# Reading the interface of a minibinder for a Granulibacter protein

The target is a cytosolic protein from Granulibacter bethesdensis, or possibly one domain of it.

Target sequence: MYNQLIIQSYQNSIYLLSITEMCPSAILPEIEDYEKISGGSTWKNRVIGFIEACCNTGIAEIDTGREISAQEAIDNLKNTVRKIENGAPWYGYQLYSTAYGKELIKTFNIDEVNAPLSWSFLEWAKLHLLK

The binder is a helical minibinder of 94 residues.

Starting sequence: MLEEIKKVVKEALELVEKEPKVEIDFDIDKDIEELEEKLKGLTDGEKELVIRRRTYRLAHKLREYKDDILNKGGSEEIAEKVLKKAQELVDMVD

In silico complex, binder last:
């Protein structure tokens, strides 16, 4: 059974991706905030997985400021401690939706942050995000 | 919190201004005004998320200035102080 907070955080980030760019540190903030209290440590891996899934499905691309592949960008996130002095991966990369991604996300009919969970989003997410 | 964020960025920009080869391409007063307009009509929870995102963007901007100072042969002491200001911004919203 999926945790509702987790699913809601994924939906919120997908919605926000459709209208703005997001650095990795800004992705899935509800999970990060919850884990600061609960002591969980899944946030980093979930963000990396979110970015990887969005890039692999073609709904997003990652702007690194350099001509590197999406896989290299993912590897850099895995290998970089999240600190501002280590800079570019966690705070300087920007994930942004493609034209295809904007159209797909629109079909989910998500109107705002914390909108009711979308069935079409959940179906898509089960295949690509929530493994 | 917005006033504290603006104060930290202004202090950092004053440090960057001591490095004549580094151009400041950014107006923090305008940036905060635009953020304040964006926050109108949002719930408290939504405001927190939007502020966090912008604060990370500001922190990264300061780190870029730190790198630019070093790349142009500027003061390592000033660059380190600018980086510490970037860290202060991250700490405010983490």
């Amino acid at each position: 059974m999926y945790n509702q907070l987790i699913i809601q955080s994924y939906q919120n980030s997908i919605y926000l991706l459709s209208i703005t760019e997001m650095c990795p540190s800004a992705i899935l903030p509800e999970i990060e905030d919850y884990e600061k209290i609960s002591g969980g440590s899944t946030w980093k891996n979930r963000v990396i997985g979110f970015i990887e899934a969005c890039c692999n499905t073609g709904i997003a691309e990652i702007d690194t400021g350099r001509e590197i592949s999406a896989q290299e960008a993912i590897d850099n996130l895995k290998n970089t401690v999240r600190k501002i002095e280590n800079g570019a991966p966690w705070y300087g990369y920007q994930l942004y939706s493609t034209a295809y991604g904007k159209e797909l996300i629109k079909t989910f009919n998500i109107d705002e942050v914390n909108a009711p969970l979308s069935w079409s989003f959940l179906e898509w997410a089960k295949l690509h995000l929530l493994k | 919190m917005l006033e504290e964020i603006k104060k930290v960025v202004k202090e950092a920009l004053e440090l960057v201004e001591k490095e004549p080869k580094v151009e400041i391409d950014f107006d923090i007063d305008k940036d905060i005004e635009e953020l304040e307009e964006k926050l109108k009509g949002l719930t408290d929870g939504e405001k927190e998320l939007v502020i966090r995102r912008r604060t990370y963007r500001l922190a990264h901007k300061l780190r870029e200035y730190k790198d630019d100072i070093l790349n142009k042969g500027g003061s390592e002491e000033i660059a380190e102080k600018v980086l510490k200001k970037a860290q202060e911004l991250v700490d405010m919203v983490d």

The site on the target combines helices and loops from three stretches: Tyr15 to Lys36, Arg82 to Gly92, and Asp111 to Asn114. The binder faces it mainly with helices 3 and 4. All structures and outcomes described here are computed predictions, and none comes from an experiment.

Each variant is made from the best design so far, called the template, and is compared with it. Mutations are always in the binder.

## The start of helix 3

Q: What does Gly45Lys, near the beginning of helix 3, do to the starting design?

A: Predicted binding is improved. The glycine has no consistent contact with the target, whereas the lysine just reaches Val113 and Asn114 in a target loop. So light a touch may not be the whole explanation: lysine also favors a helix more than glycine does, and its charge may suit this acidic loop. Gly45Lys joins the template.

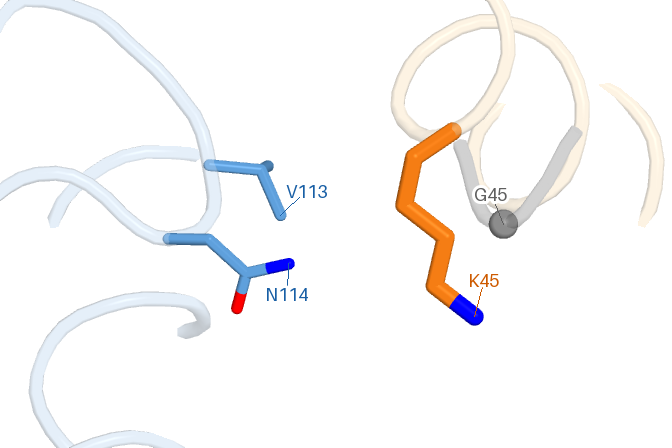
Gly45Lys beside target Val113 and Asn114, with the old side chain in gray, the new one in orange and target residues in blue. Only one of the repeated predictions is pictured each time, with dashes for its possible hydrogen bonds; the text follows the consensus of the predictions, so the two can differ.

## Along helices 3 and 4

Q: How does Ala59Met, farther along helix 3, fare?

A: Predicted binding is greatly reduced. Alanine rests against target Ile84, and methionine reaches target Tyr91 as well. However, binder Tyr56 loses its hydrogen bond to target Arg82, and binder Leu83 and Val90 lose touch with target Glu85 and Tyr91, respectively. The longer side chain probably wedges apart surfaces that already fit.

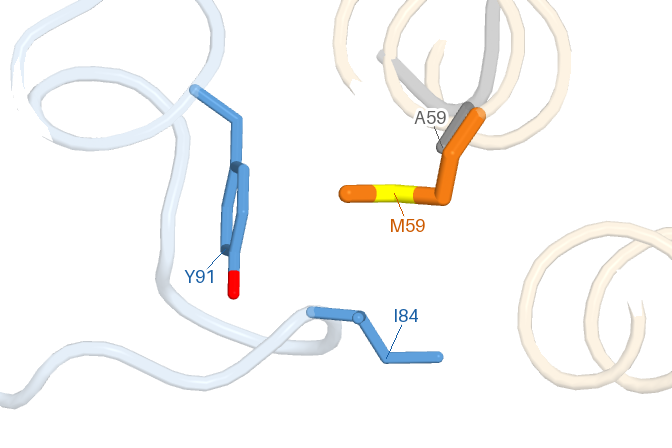
Ala59Met with target Ile84 and Tyr91.

Q: What happens when Arg63Leu in helix 3 is paired with Leu83Arg in helix 4?

A: The pair sharply reduces predicted binding. Leu63 keeps the arginine's contacts with target Ile84 and Glu85 but not Gly87, and Arg83 gives up the leucine's contact with Glu85. Elsewhere, binder His60 leaves target Ala88, while binder Arg53 meets target Glu21 and binder Lys66 hydrogen-bonds to target Asn86. These gains evidently do not compensate, and the loss cannot be assigned to either mutation alone.

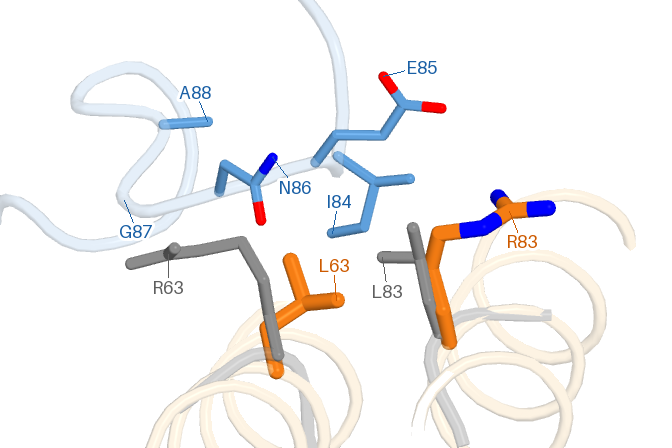
Arg63Leu and Leu83Arg with the target stretch from Ile84 to Ala88.

Q: What is the effect of Leu49Asn, in helix 3?

A: Predicted binding is reduced. Leucine lies against a nonpolar patch formed by target Leu16, Pro29 and Val113, while asparagine retains only Leu16. A polar amide is costly to remove from water, and this patch probably offers it little hydrogen bonding in return.

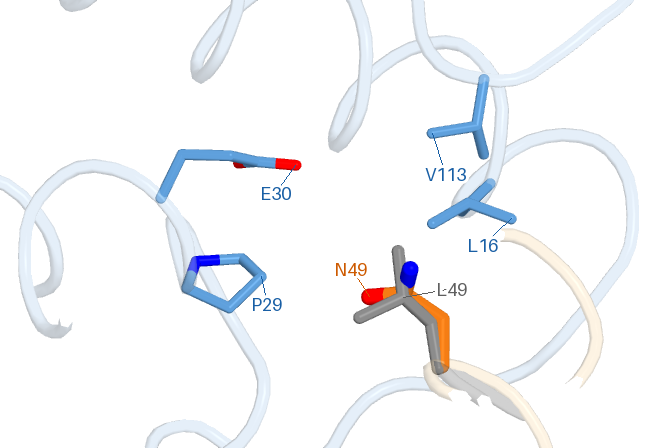
Leu49Asn with target Leu16, Pro29, Glu30 and Val113.

Q: How does the template respond to Tyr56Asn, in the middle of helix 3?

A: Predicted binding is reduced by a wide margin. The tyrosine contacts target Cys23, Ser25, Ala26 and Tyr91 and hydrogen-bonds to target Arg82, linking separate stretches of the site. The variant cannot be placed reliably on the target, so its contacts are unknown. Asparagine is presumably too short to span the same space.

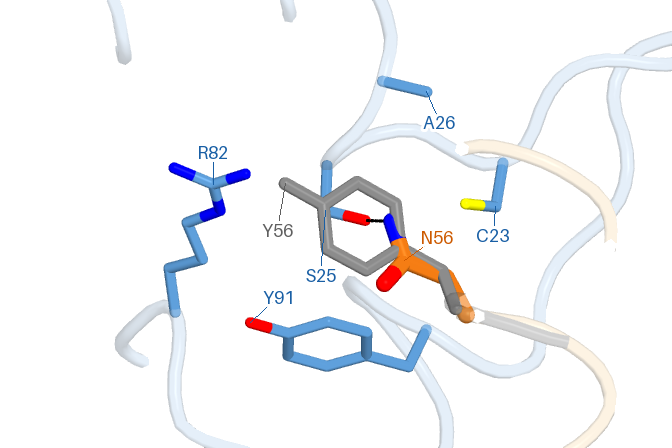
Tyr56Asn with target Cys23, Ser25, Ala26, Arg82 and Tyr91.

Q: What follows from Val90Tyr, late in helix 4?

A: There is a large reduction in predicted binding. Valine fits against target Ile84 and Tyr91, and with tyrosine in its place no dependable arrangement of the complex emerges. An aromatic ring can suit such neighbors chemically, so the likely problem is lack of room.

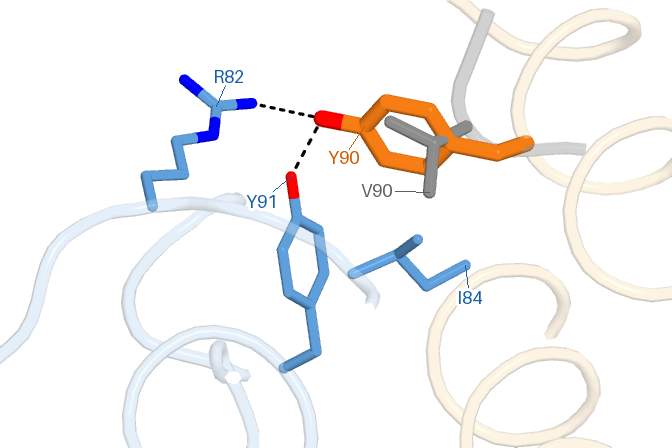
Val90Tyr with target Arg82, Ile84 and Tyr91.

Q: Back in helix 3, how does Ala59Val compare with the template?

A: Predicted binding is strongly reduced. Alanine sits against target Ile84, but the valine variant has no trustworthy position on the target. Valine branches close to the backbone and is less comfortable in a helix. Taken with the methionine result, this suggests space for little more than a methyl group.

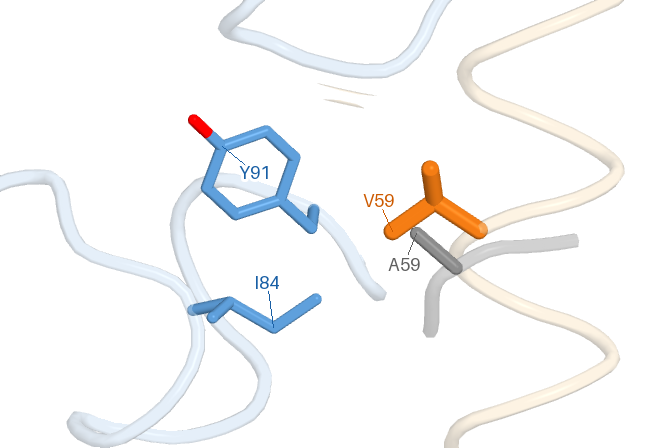
Ala59Val with target Ile84 and Tyr91.

Q: And the same exchange in helix 4, Ala86Val?

A: This mutation reduces predicted binding. Alanine only grazes target Ile84, whereas valine makes fuller contact, and binder Arg63 gains a hydrogen bond to the Ile84 backbone. Yet binder Gln87 loses its own contact with that residue. The added bulk appears to displace a neighbor from an already good fit.

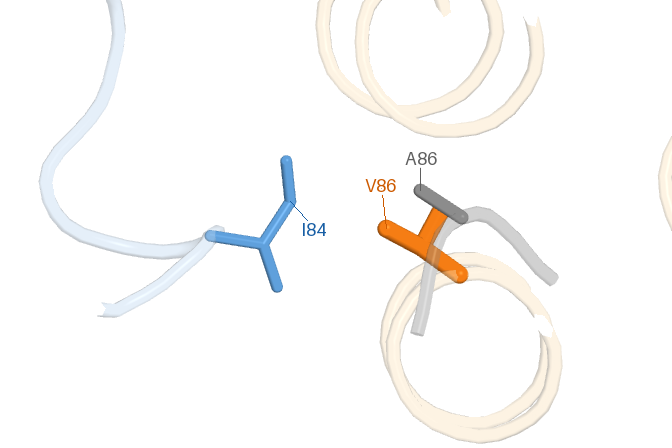
Ala86Val with target Ile84.

Q: What do Arg52Asn and His60Leu, both in helix 3, do together?

A: Predicted binding is greatly reduced. In the template, binder Arg52 forms a salt bridge with target Asp33, and binder His60 lies against target Ala88, Tyr91 and Gly92. The variant gives no reliable complex to inspect. Short, neutral asparagine cannot replace the salt bridge, which is a plausible cause, but the two mutations are not separated here.

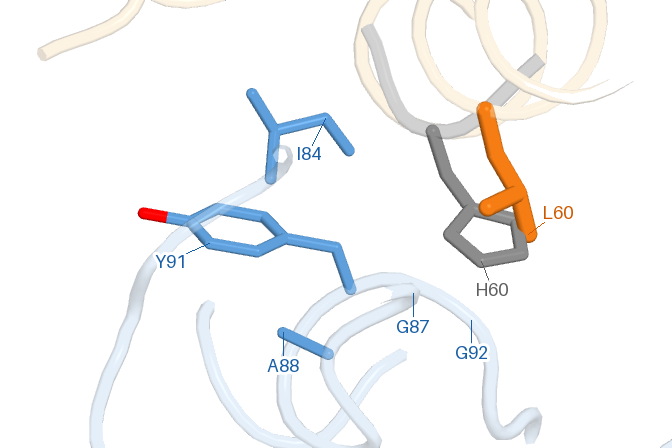
His60Leu, one mutation of the pair, with target Ile84, Gly87, Ala88, Tyr91 and Gly92.

Q: What comes of placing a charge in helix 3 with Ala59Lys?

A: Predicted binding is severely reduced. Where alanine fits against target Ile84, lysine leaves the binder's placement uncertain. Burying a charge may add a penalty, but size is the simplest explanation shared by methionine, valine and lysine.

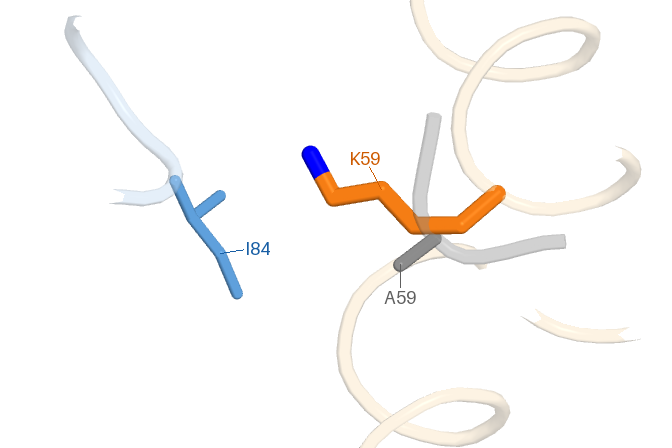
Ala59Lys with target Ile84.

## Around target Glu85 and Gly87

Q: How does Leu83His, in helix 4, turn out?

A: Predicted binding is reduced. Both side chains touch target Glu85, but with histidine, binder Gln87 parts from target Ile84. New contacts farther away, binder Thr43 with target Glu112 and binder Arg53 with target Glu21, do not make up the difference. The flat, polar ring may fit this spot less well than leucine.

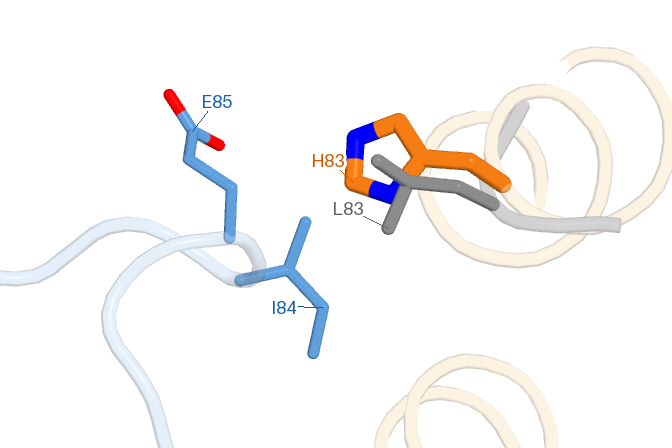
Leu83His with target Ile84 and Glu85.

Q: What is the result of combining His60Phe and Arg63Lys in helix 3?

A: Together they improve predicted binding. Phenylalanine keeps the histidine's contacts with target Ala88, Tyr91 and Gly92 and adds Gly87. Lysine touches target Ile84, Glu85 and Gly87, just as arginine does. A more hydrophobic residue at position 60 may suit the largely nonpolar surface opposite it, although neither mutation can be credited alone. Both join Gly45Lys in the template.

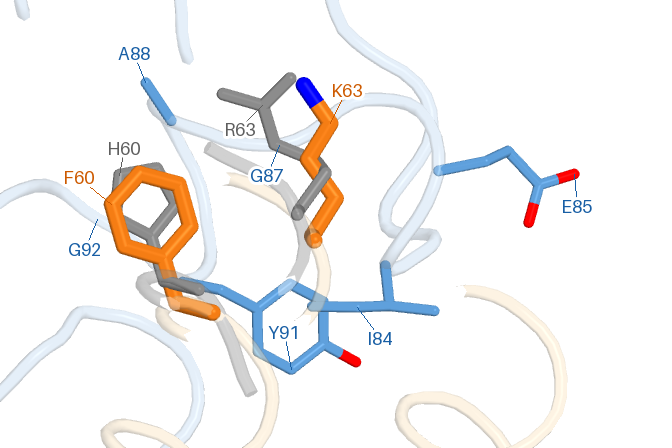
His60Phe and Arg63Lys with target Ile84, Glu85, Gly87, Ala88, Tyr91 and Gly92.

Q: On this template, what does Leu83Lys in helix 4 do?

A: Predicted binding is sharply reduced. Lysine touches target Glu85, as leucine does, but no salt bridge appears despite the opposite charges. Binder Gln87 also loses contact with target Ile84. Histidine brings that same loss with a smaller penalty, so the contacts do not explain the size of this drop.

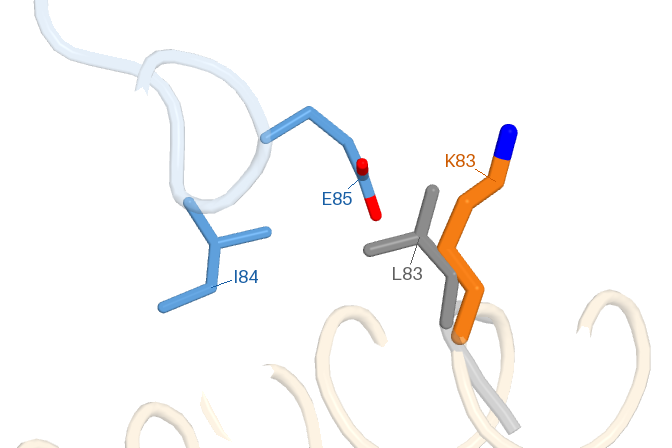
Leu83Lys with target Ile84 and Glu85.

Q: One helical turn away, how does Ala86Leu fare?

A: Predicted binding is much reduced. Leucine presses against target Ile84, which alanine only brushes, while binder Lys63 and Gln87 both lose contact with it. Alongside the milder result for valine, this suggests that growing bulk at position 86 increasingly crowds out neighboring side chains.

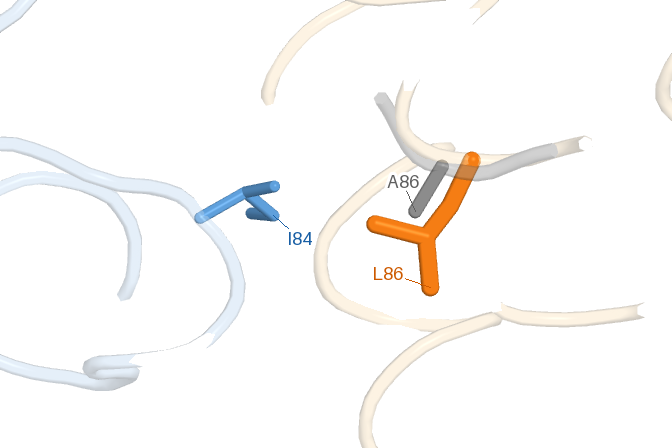
Ala86Leu with target Ile84.

## Across helices 2, 3 and 4

Q: What happens with Arg53Val, in helix 3?

A: Predicted binding is improved. Arginine contacts target Thr20 and Ala26, and engages target Glu21 through a salt bridge and a hydrogen bond to its backbone. Valine keeps only Ala26 of these and adds target Met22, while binder Lys38 gains a hydrogen bond to the backbone of target Ile19. A compact nonpolar contact may be worth more here than polar bonds that compete with water and immobilize a long side chain. Arg53Val is carried forward.

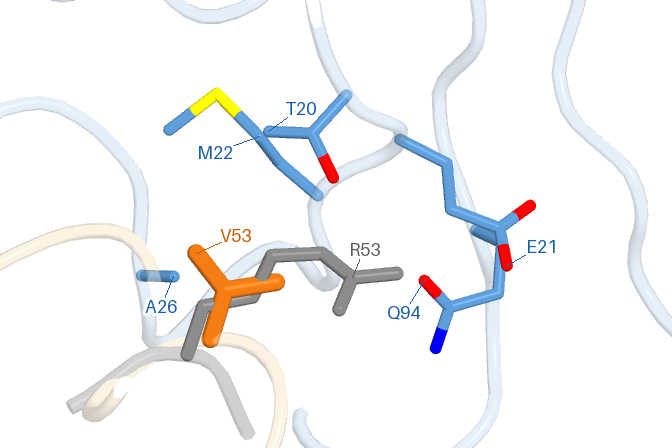
Arg53Val with target Thr20, Glu21, Met22, Ala26 and Gln94.

Q: How does Phe60Leu, in helix 3, compare with the updated template?

A: Predicted binding is essentially unchanged. Leucine keeps contact with target Gly87 and Ala88 but not Tyr91 or Gly92. Elsewhere, binder Lys38 trades its bond to target Ile19 for a salt bridge with Glu21. Binder Glu46 exchanges its contact with target Glu112 and its hydrogen bond to the Val113 backbone for a hydrogen bond to target Tyr15, and binder Leu49 gains target Met22. These shifts may balance, and the aromatic ring seems dispensable. The template keeps Phe60.

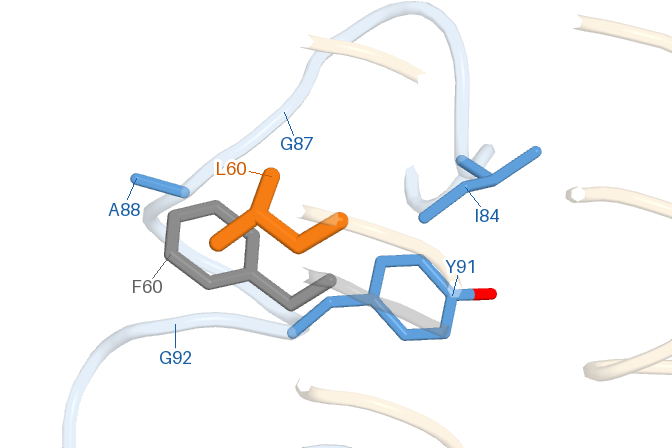
Phe60Leu with target Ile84, Gly87, Ala88, Tyr91 and Gly92.

Q: What is the effect of Lys38Arg, in helix 2?

A: It leaves predicted binding about the same. Both residues hydrogen-bond to the backbone of target Ile19, and either long, positively charged donor appears able to do the job. Lys38 stays in the template.

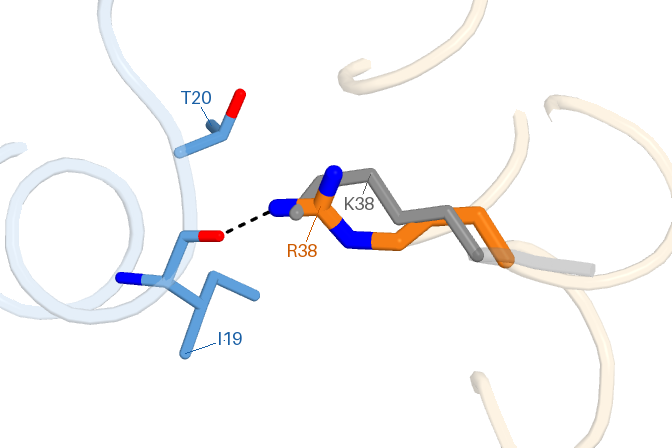
Lys38Arg with target Ile19 and Thr20.

Q: What does Leu83Tyr do in helix 4?

A: Predicted binding is reduced. Tyrosine keeps the leucine's contact with target Glu85, adds a hydrogen bond to it and reaches target Ile84. Meanwhile, binder Arg52 loses its salt bridge with target Asp33, and binder Ala59 and Lys63 lose touch with target Ile84 and Gly87, respectively. The large ring probably gains its local contacts by shifting helix 3, and the template retains Leu83.

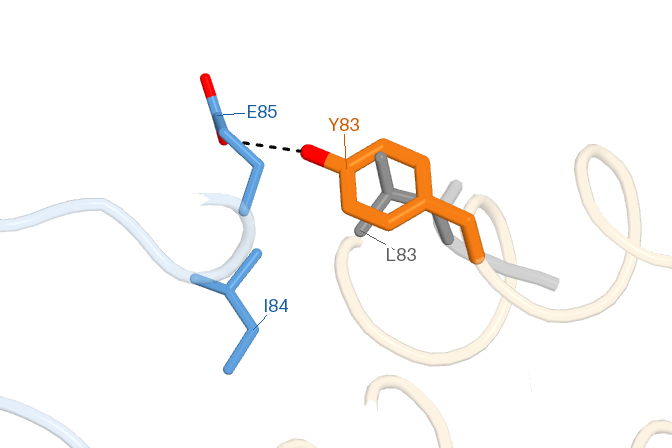
Leu83Tyr with target Ile84 and Glu85.

## The whole interface

The best design of the series carries Gly45Lys, Arg53Val, His60Phe and Arg63Lys. Its predicted binding is greatly improved over the start, and its interface is modelled with confidence.

Final sequence: MLEEIKKVVKEALELVEKEPKVEIDFDIDKDIEELEEKLKGLTDKEKELVIRVRTYRLAFKLKEYKDDILNKGGSEEIAEKVLKKAQELVDMVD

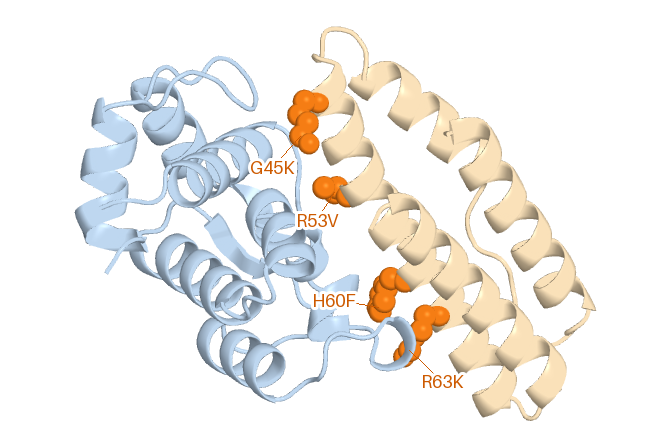
The final complex, with the target in pale blue, the binder in pale orange and side chains that differ from the start as orange spheres.

The predictions favor a closely fitted, largely nonpolar face on binder helix 3. Tyr56 lies at its center, supported by leucine at 49, compact valine at 53, and phenylalanine or leucine at 60. Charged binder residues border this face: lysine is preferred to glycine at 45, lysine or arginine serves at 38, and Lys63 is favored in combination with Phe60. Salt bridges join binder Arg52, Arg57 and Asp94 to target Asp33, Glu21 and Arg82, respectively, although no variant isolates their value.

Around target Ile84 and Glu85, the predictions favor modest nonpolar side chains on the binder: alanine at 59 and 86, valine at 90 and leucine at 83. They disfavor extra bulk at 59, 86 and 90, charged or aromatic replacements at 83, and a short polar residue at 49 or 56. In this crowded region, a side chain that gains a contact for itself often costs its neighbors theirs, so the fit of the whole interface is the better guide to predicted binding.